The target was phosphatidylglycerophosphatase A from Weissella, with this sequence: MLFTERDYYEDVVKMLKDRGVELPEIAELVVDGQKDHIPDLSMATAIDSVQHVLHKTEVQDAVMTGLALDDVAEAKQLPNPLQERISGDHGTYGIDEQLVMSILGVYGTISWTNFGYLDRLKPGIVGKLNDEQHNGGRVNTFIDDIVAAIAAAAEARIAHD

The starting design was a 63-residue minibinder: SDDEAEYNRRMVLPIIRAVRILFYGDGATEEEIIELIEELENSPNPLFAAFGEFFRNLLEARQ

The site was a largely hydrophobic patch of helices and loops. Binder helix 1 lay against target Met15, Met64, Thr65, Ala68, Val72, Ile95, Gln98 and Leu99, with a salt bridge from binder Arg20 to target Asp61. In the loop after it, binder Asp26 hydrogen-bonded to target Tyr8. Binder helix 3 covered the adjoining target surface, including Leu69, Leu78, Pro79, Pro81, Leu82, Arg85 and Tyr93.

All structures and binding outcomes here are computational estimates, and none has been measured. Each candidate carried one replacement and was compared with the parent, meaning the best design up to that point.

## Candidate 1: A50V

The predicted interface with A50V was likely worse than the parent's. Binder Ala50, in helix 3, rested on target Leu82. Valine kept that contact and reached target Pro79, but binder Asn45 lost target Tyr93 and binder Leu47 lost target Pro81. The branched side chain may have propped the start of the helix away from the surface. Alanine stayed.

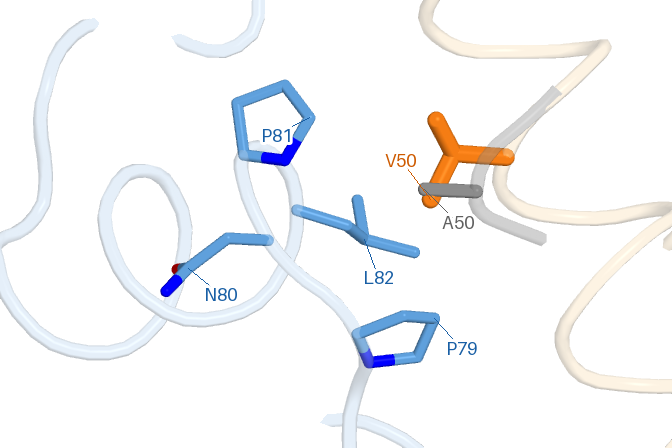
A50V is shown with the old side chain in gray, the new one in orange, and target Pro79, Asn80, Pro81 and Leu82 in blue. In every panel, a dashed line is a polar contact in that particular model; only those that persist from model to model count as bonds in the text.

## Candidate 2: F54I

The binder bearing F54I was predicted to stick to the target far worse than the parent. Binder Phe54, further along helix 3, lay across target Val72, Leu78 and Pro79. With isoleucine, the binder could not be placed reliably, so there were no new contacts to compare. A shorter, branched side chain probably could not span the patch that the ring covered. The replacement was dropped.

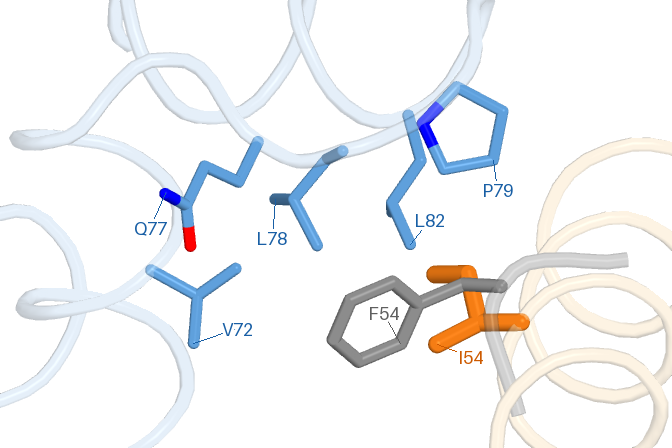
F54I is shown with target Val72, Gln77, Leu78, Pro79 and Leu82.

## Candidate 3: F51I

Modelling of F51I indicated impaired binding. In helix 3, binder Phe51 bridged target Leu69, Leu82 and Ile95, whereas isoleucine touched only Leu82. The hydrogen bond from binder Tyr24 to the backbone of target Met64 also disappeared. Both side chains are hydrophobic, so the ring's advantage seemed to be its reach across separate target helices. Phe51 was retained.

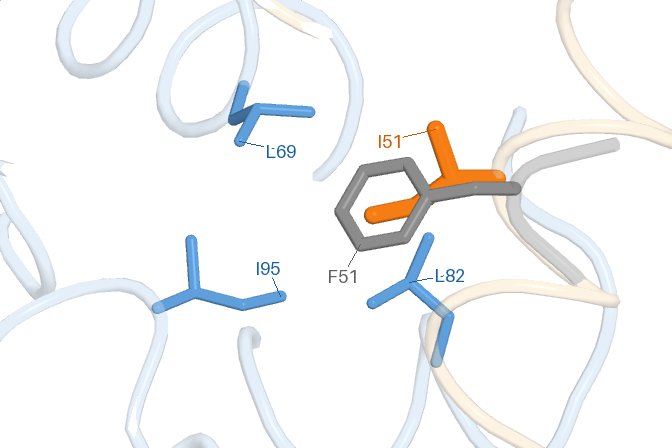
F51I appears beside target Leu69, Leu82 and Ile95.

## Candidate 4: V19L

Once V19L was introduced, the design was expected to be a much weaker binder. Binder Val19, in helix 1, sat against target Thr65. Leucine kept this contact and added target Leu69, so the contacts alone did not explain the loss. One possibility is that the space suited valine closely and a longer side chain strained the fit between the helices. The parent was unchanged.

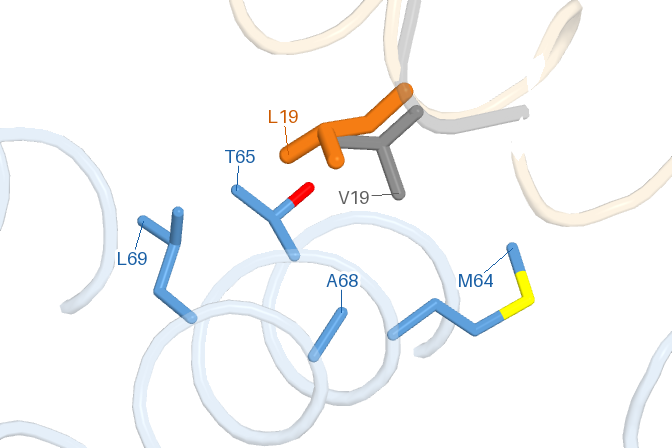
V19L is drawn with target Met64, Thr65, Ala68 and Leu69.

## Candidate 5: L47V

In the modelled complex, the L47V variant bound about as favorably as the parent. Binder Leu47, near the start of helix 3, touched target Pro81, Leu82, Arg85, Thr92 and Tyr93. Valine kept only Tyr93, while binder Ala50 picked up target Pro79. Either leucine's wider contacts were worth little or the neighbouring gain offset their loss. Valine was not adopted.

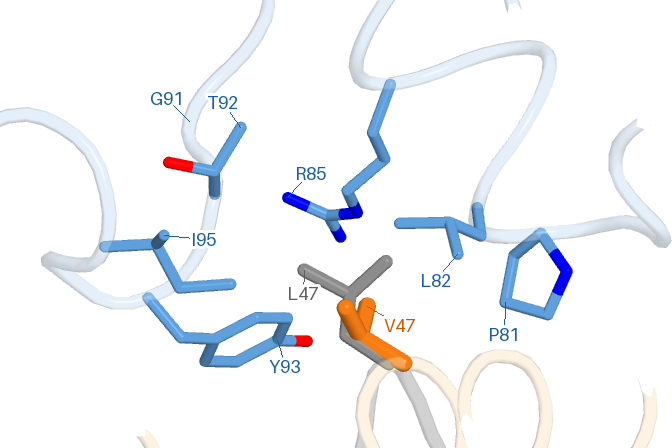
L47V is shown among target residues including Pro81, Leu82, Arg85, Thr92 and Tyr93.

## Candidate 6: Y24F

Predicted binding was enhanced by Y24F. At the end of helix 1, binder Tyr24 had lain against target Met15 and Met64 and hydrogen-bonded to the Met64 backbone. Phenylalanine gave up that bond but kept both methionines, added packing against target Tyr8 and made a backbone hydrogen bond to target Arg6.

A hydroxyl must shed water to enter an interface, and its hydrogen bond does not always repay the cost. Removing it may also have let the ring settle better among nonpolar neighbours. This candidate became the parent.

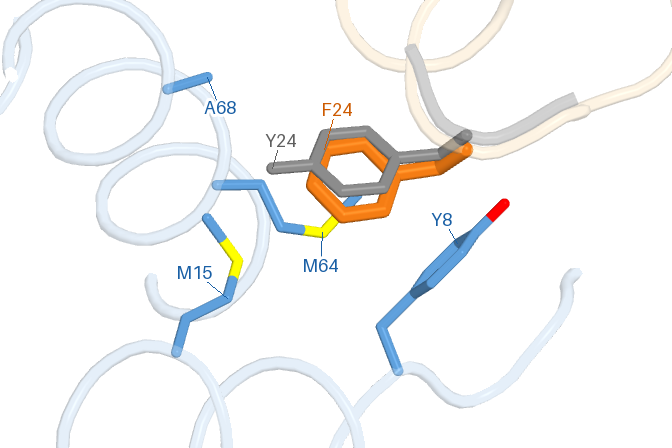
Y24F is shown with target Tyr8, Met15, Met64 and Ala68.

## Candidate 7: A5R

The computed interface for A5R was likely on a par with the parent's. Binder position 5, early in helix 1, made no lasting target contact as either alanine or arginine. Binder Arg20 gained packing against target Tyr8, with no evident benefit. The added charge apparently had no partner, and it was not carried forward.

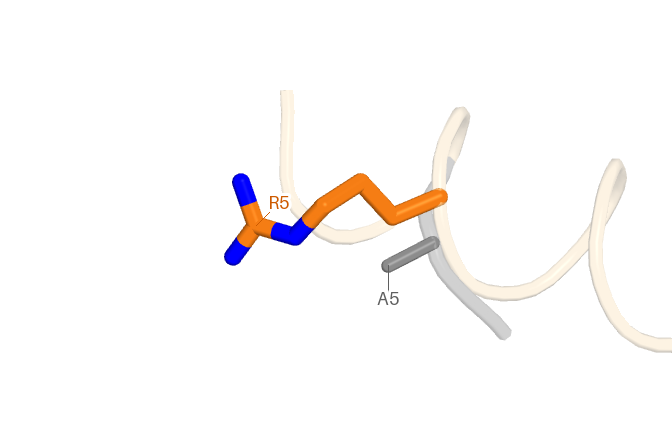
A5R is shown with no target residue close enough to draw.

## Candidate 8: F24I

With F24I, the binder was predicted to hold the target far less well than the parent did. Isoleucine at the end of helix 1 still touched target Tyr8 and Met64, but it lost target Met15 and the backbone hydrogen bond to target Arg6. Binder Asn8 also parted from target Tyr93. The pocket seemed to need the length and flat face of a ring as well as hydrophobicity. Phe24 stayed.

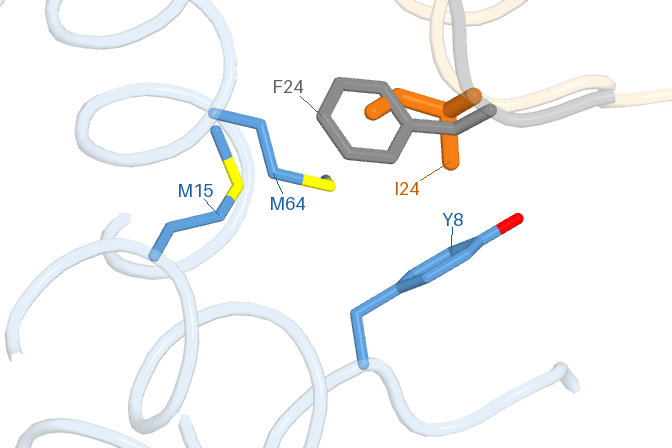
F24I appears beside target Tyr8, Met15 and Met64.

## Candidate 9: E4D

The calculation for E4D showed essentially unaltered binding. Neither glutamate nor aspartate at this position, near the binder's N-terminus in helix 1, engaged the target steadily. Shortening a side chain outside the interface while keeping its charge would be expected to matter little. The parent kept Glu4.

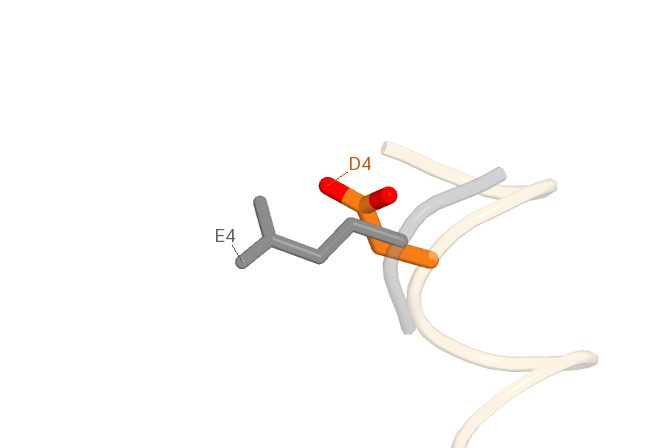
E4D is shown without target residues, none being near enough to include.

## Candidate 10: F24N

Introducing F24N made the design a far weaker binder in the prediction. Asparagine preserved the backbone hydrogen bond to target Arg6 and the contact with target Met64, but lost target Tyr8 and Met15. Further back along helix 1, binder Asn8, Val12 and Ile16 lost target Tyr93, Ile95 and Leu99, respectively.

The backbone bond was evidently not enough. Together with the isoleucine result, this suggested that the ring's packing, including its reach to target Met15, helped seat the whole helix. The replacement was discarded.

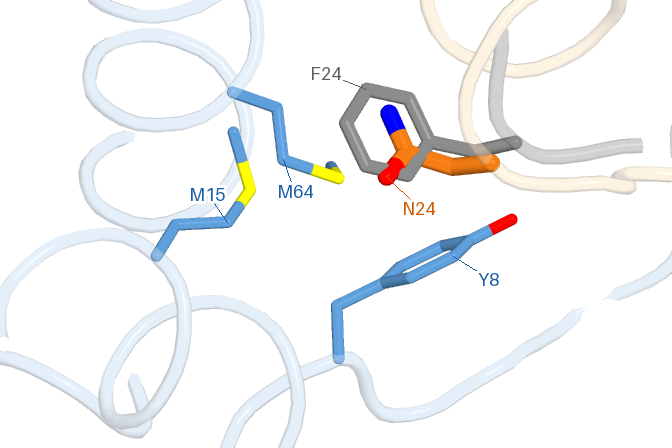
F24N is drawn with target Tyr8, Met15 and Met64.

## Candidate 11: F48W

In the computed complex, the F48W variant bound about as well as the parent. Binder Phe48, in helix 3, leaned on target Ile95. Tryptophan kept that contact and extended to target Tyr93, while binder Asp26 gained a hydrogen bond and packing with target Thr4. There appeared to be room for the larger ring, but the added contacts brought no clear advantage, and Phe48 remained.

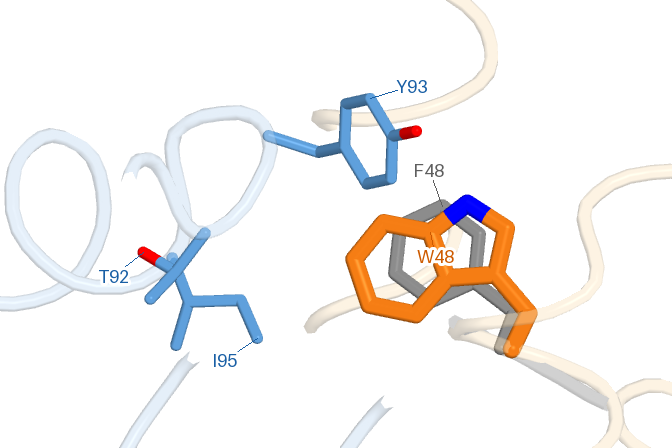
F48W is shown next to target Thr92, Tyr93 and Ile95.

## Candidate 12: A18I

Predicted binding was diminished by A18I. Binder position 18, in helix 1, had no persistent target contact before or after, and the only contact change was a gain between binder Phe54 and target Gln77. This did not account for the result. The extra bulk may have disturbed the packing of the binder's own helices. Alanine was kept.

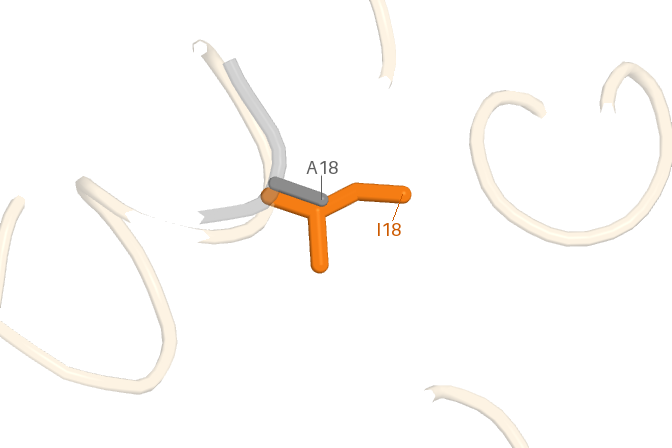
A18I is shown with no target residue within drawing range.

## Candidate 13: F23M

The modelled interface with F23M was likely better than the parent's. Binder Phe23, late in helix 1, had touched target Ala68 and Val72. Methionine touched only Ala68, while binder Arg20 gained packing against target Tyr8.

That Arg20 contact had also appeared with A5R without helping, so the contacts offered no clear explanation. A flexible methionine may have fitted against the target helix more easily than a rigid ring. The candidate became the parent, now carrying Y24F+F23M.

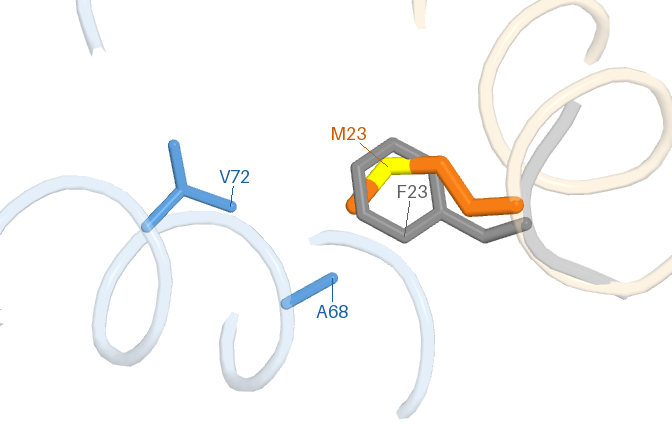
F23M appears with target Ala68 and Val72.

## Candidate 14: A5R

Bearing A5R on this new background, the binder was expected to stick about as well as the parent. As before, neither alanine nor arginine at this helix 1 position held a steady contact with the target. A salt bridge appeared elsewhere, between binder Asp26 and target Arg6, without shifting the outcome. Ala5 stayed.

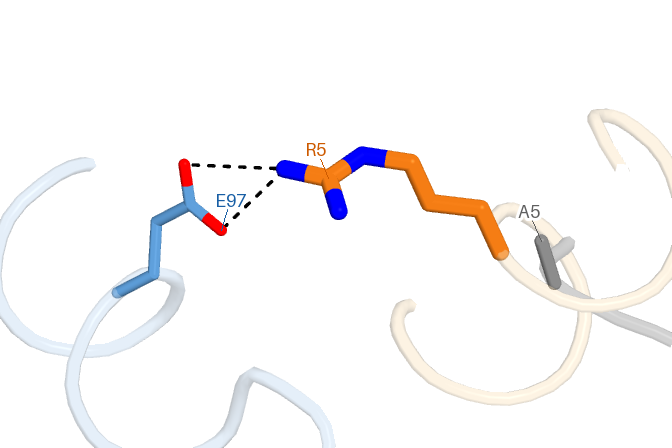
A5R is drawn with target Glu97.

## Candidate 15: R9S

Modelling of R9S returned roughly unchanged binding. Binder Arg9, in helix 1, rested against target Gln98, and serine did the same. Since a small neutral residue served equally well, neither the length nor the charge of arginine seemed important here. The replacement was not taken up.

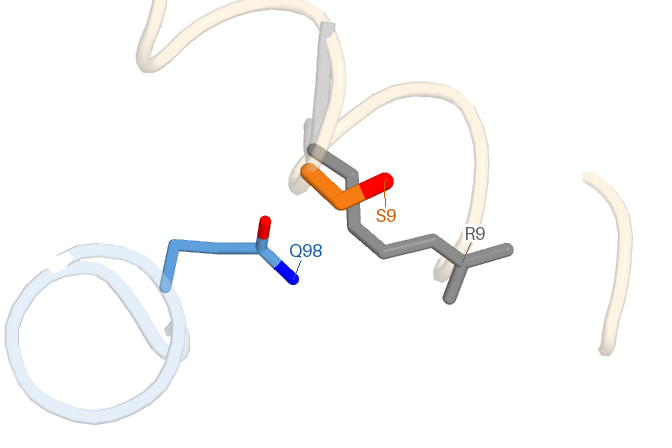
R9S is shown beside target Gln98.

## Candidate 16: F54I

Once F54I was placed in the Y24F+F23M parent, the design again became a much weaker predicted binder. Binder Phe54 had still covered target Val72, Leu78 and Pro79, and the isoleucine variant again gave no trustworthy bound arrangement. The gains in helix 1 had apparently not relieved the dependence on this helix 3 ring, which was retained.

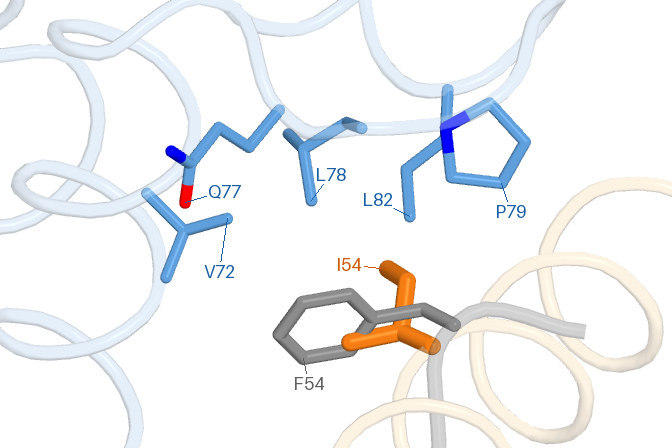
F54I appears among target Val72, Gln77, Leu78, Pro79 and Leu82.

## Candidate 17: D26M

The D26M variant was computed to bind far less favorably than the parent. Binder Asp26, in the loop after helix 1, only grazed target Arg6 and Tyr8, yet with methionine the binder's position on the target became uncertain.

Such light contacts did not explain so large a loss. Aspartate may have supported the loop's shape or supplied a useful negative charge near target Arg6, and a neutral, hydrophobic side chain could have failed in either role. Asp26 was kept.

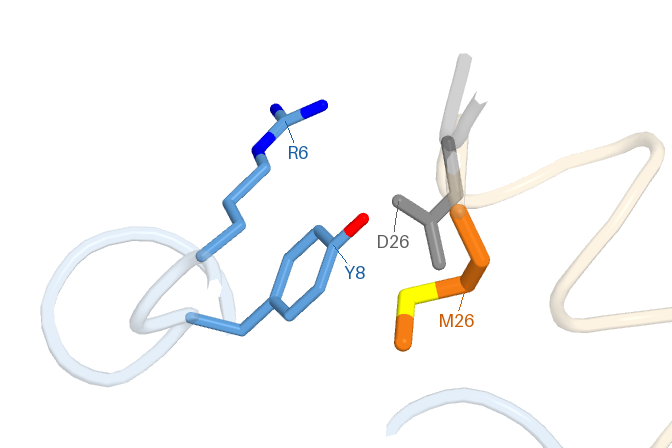
D26M is laid onto the earlier design's pose, with target Arg6 and Tyr8 drawn.

## Candidate 18: L47F

Modelled binding was enhanced by L47F. In this parent, binder Leu47 in helix 3 touched target Pro81, Arg85 and Tyr93. Phenylalanine gave up Pro81, kept Arg85 and Tyr93, and added target Leu82, Thr92 and Ile95. Elsewhere, binder Ile15 gained target Ile95, binder Phe24 gained target Ala68, and binder Phe48 gained target Tyr93.

Valine had earlier matched leucine, so the benefit did not simply track size. The ring may have filled a hollow toward target Ile95 that neither aliphatic residue reached. This candidate became the parent, carrying Y24F+F23M+L47F.

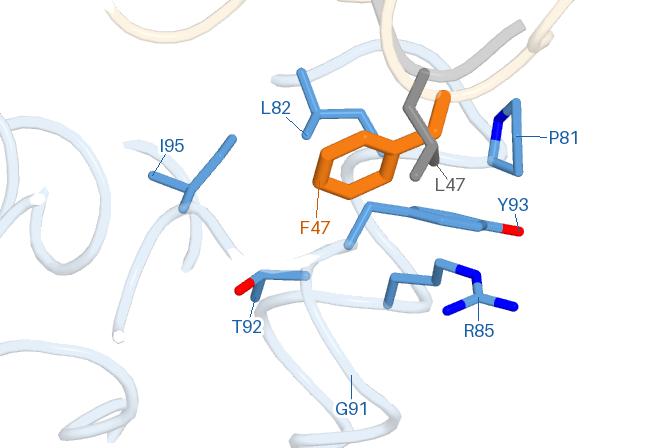
L47F is shown among target residues including Pro81, Leu82, Arg85, Thr92, Tyr93 and Ile95.

## Candidate 19: A50I

The predicted interface for A50I was likely far worse than the parent's. Binder Ala50 now sat against target Pro79 and Leu82. Isoleucine kept both and added target Pro81, but binder Pro46 lost that same proline, and binder Asn8 and Phe48 both lost target Tyr93. As with valine, a local gain came with losses elsewhere, suggesting that a branched side chain acted as a wedge under helix 3. The replacement was rejected.

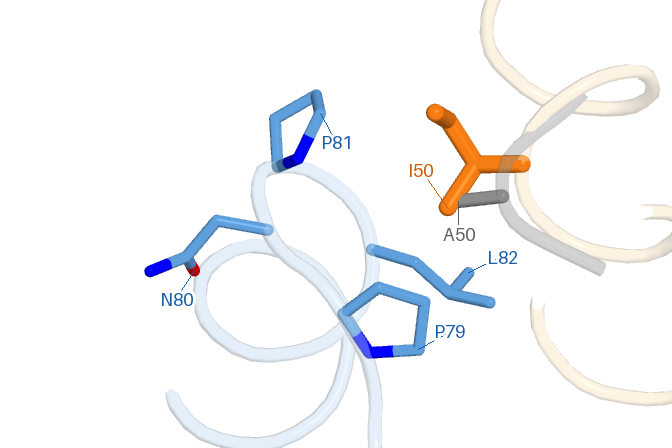
A50I is drawn with target Pro79, Asn80, Pro81 and Leu82.

## The final design

The best design was candidate 18, with Y24F+F23M+L47F. It was predicted to bind far better than the starting design, and its interface was modelled with confidence.

Its sequence was: SDDEAEYNRRMVLPIIRAVRILMFGDGATEEEIIELIEELENSPNPFFAAFGEFFRNLLEARQ

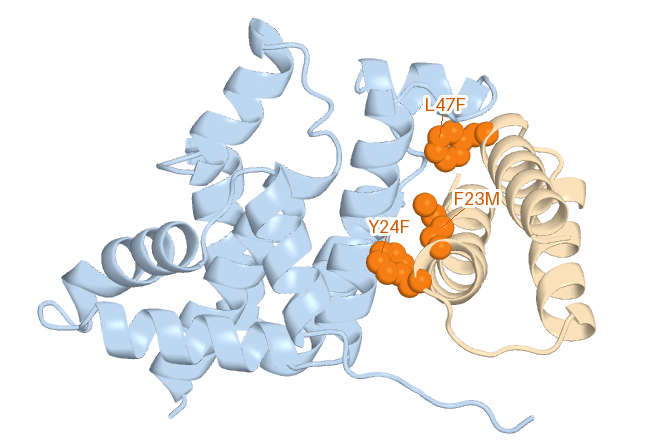
The whole final complex is shown with the target in pale blue, the binder in pale orange, and the side chains that differ from the start as orange spheres.

## What the predictions favored

The predictions favored phenylalanine at binder positions 24, 47, 51 and 54. Phe24 lay against target Tyr8, Met15, Met64 and Ala68, and was preferred to tyrosine and strongly preferred to isoleucine or asparagine. Phe47 occupied the area around target Leu82, Arg85, Tyr93 and Ile95. Phe51 joined target Leu69, Leu82 and Ile95, and Phe54 covered target Val72, Leu78 and Pro79. Larger rings were not better everywhere: methionine was preferred at binder position 23, facing target Ala68, and tryptophan offered nothing over binder Phe48.

Between these large side chains, the predictions favored compact ones, with binder Val19 against target Thr65 and binder Ala50 against target Pro79 and Leu82. They also favored keeping binder Ala18, which had no steady target contact, and binder Asp26, which hydrogen-bonded to target Tyr8 in the final design. The salt bridge from binder Arg20 to target Asp61 was present at both start and finish, but its worth was never tested. Binder positions 4, 5 and 9 were indifferent to the replacements tried.

The changes to avoid in the binder, by these predictions, were trading the rings at 24, 51 or 54 for shorter side chains, adding branched bulk at 18, 19 or 50, and replacing the loop aspartate with methionine. Several disfavored replacements gained contacts locally, so this target appeared to reward a side chain's fit to the available space more than the amount of surface it touched.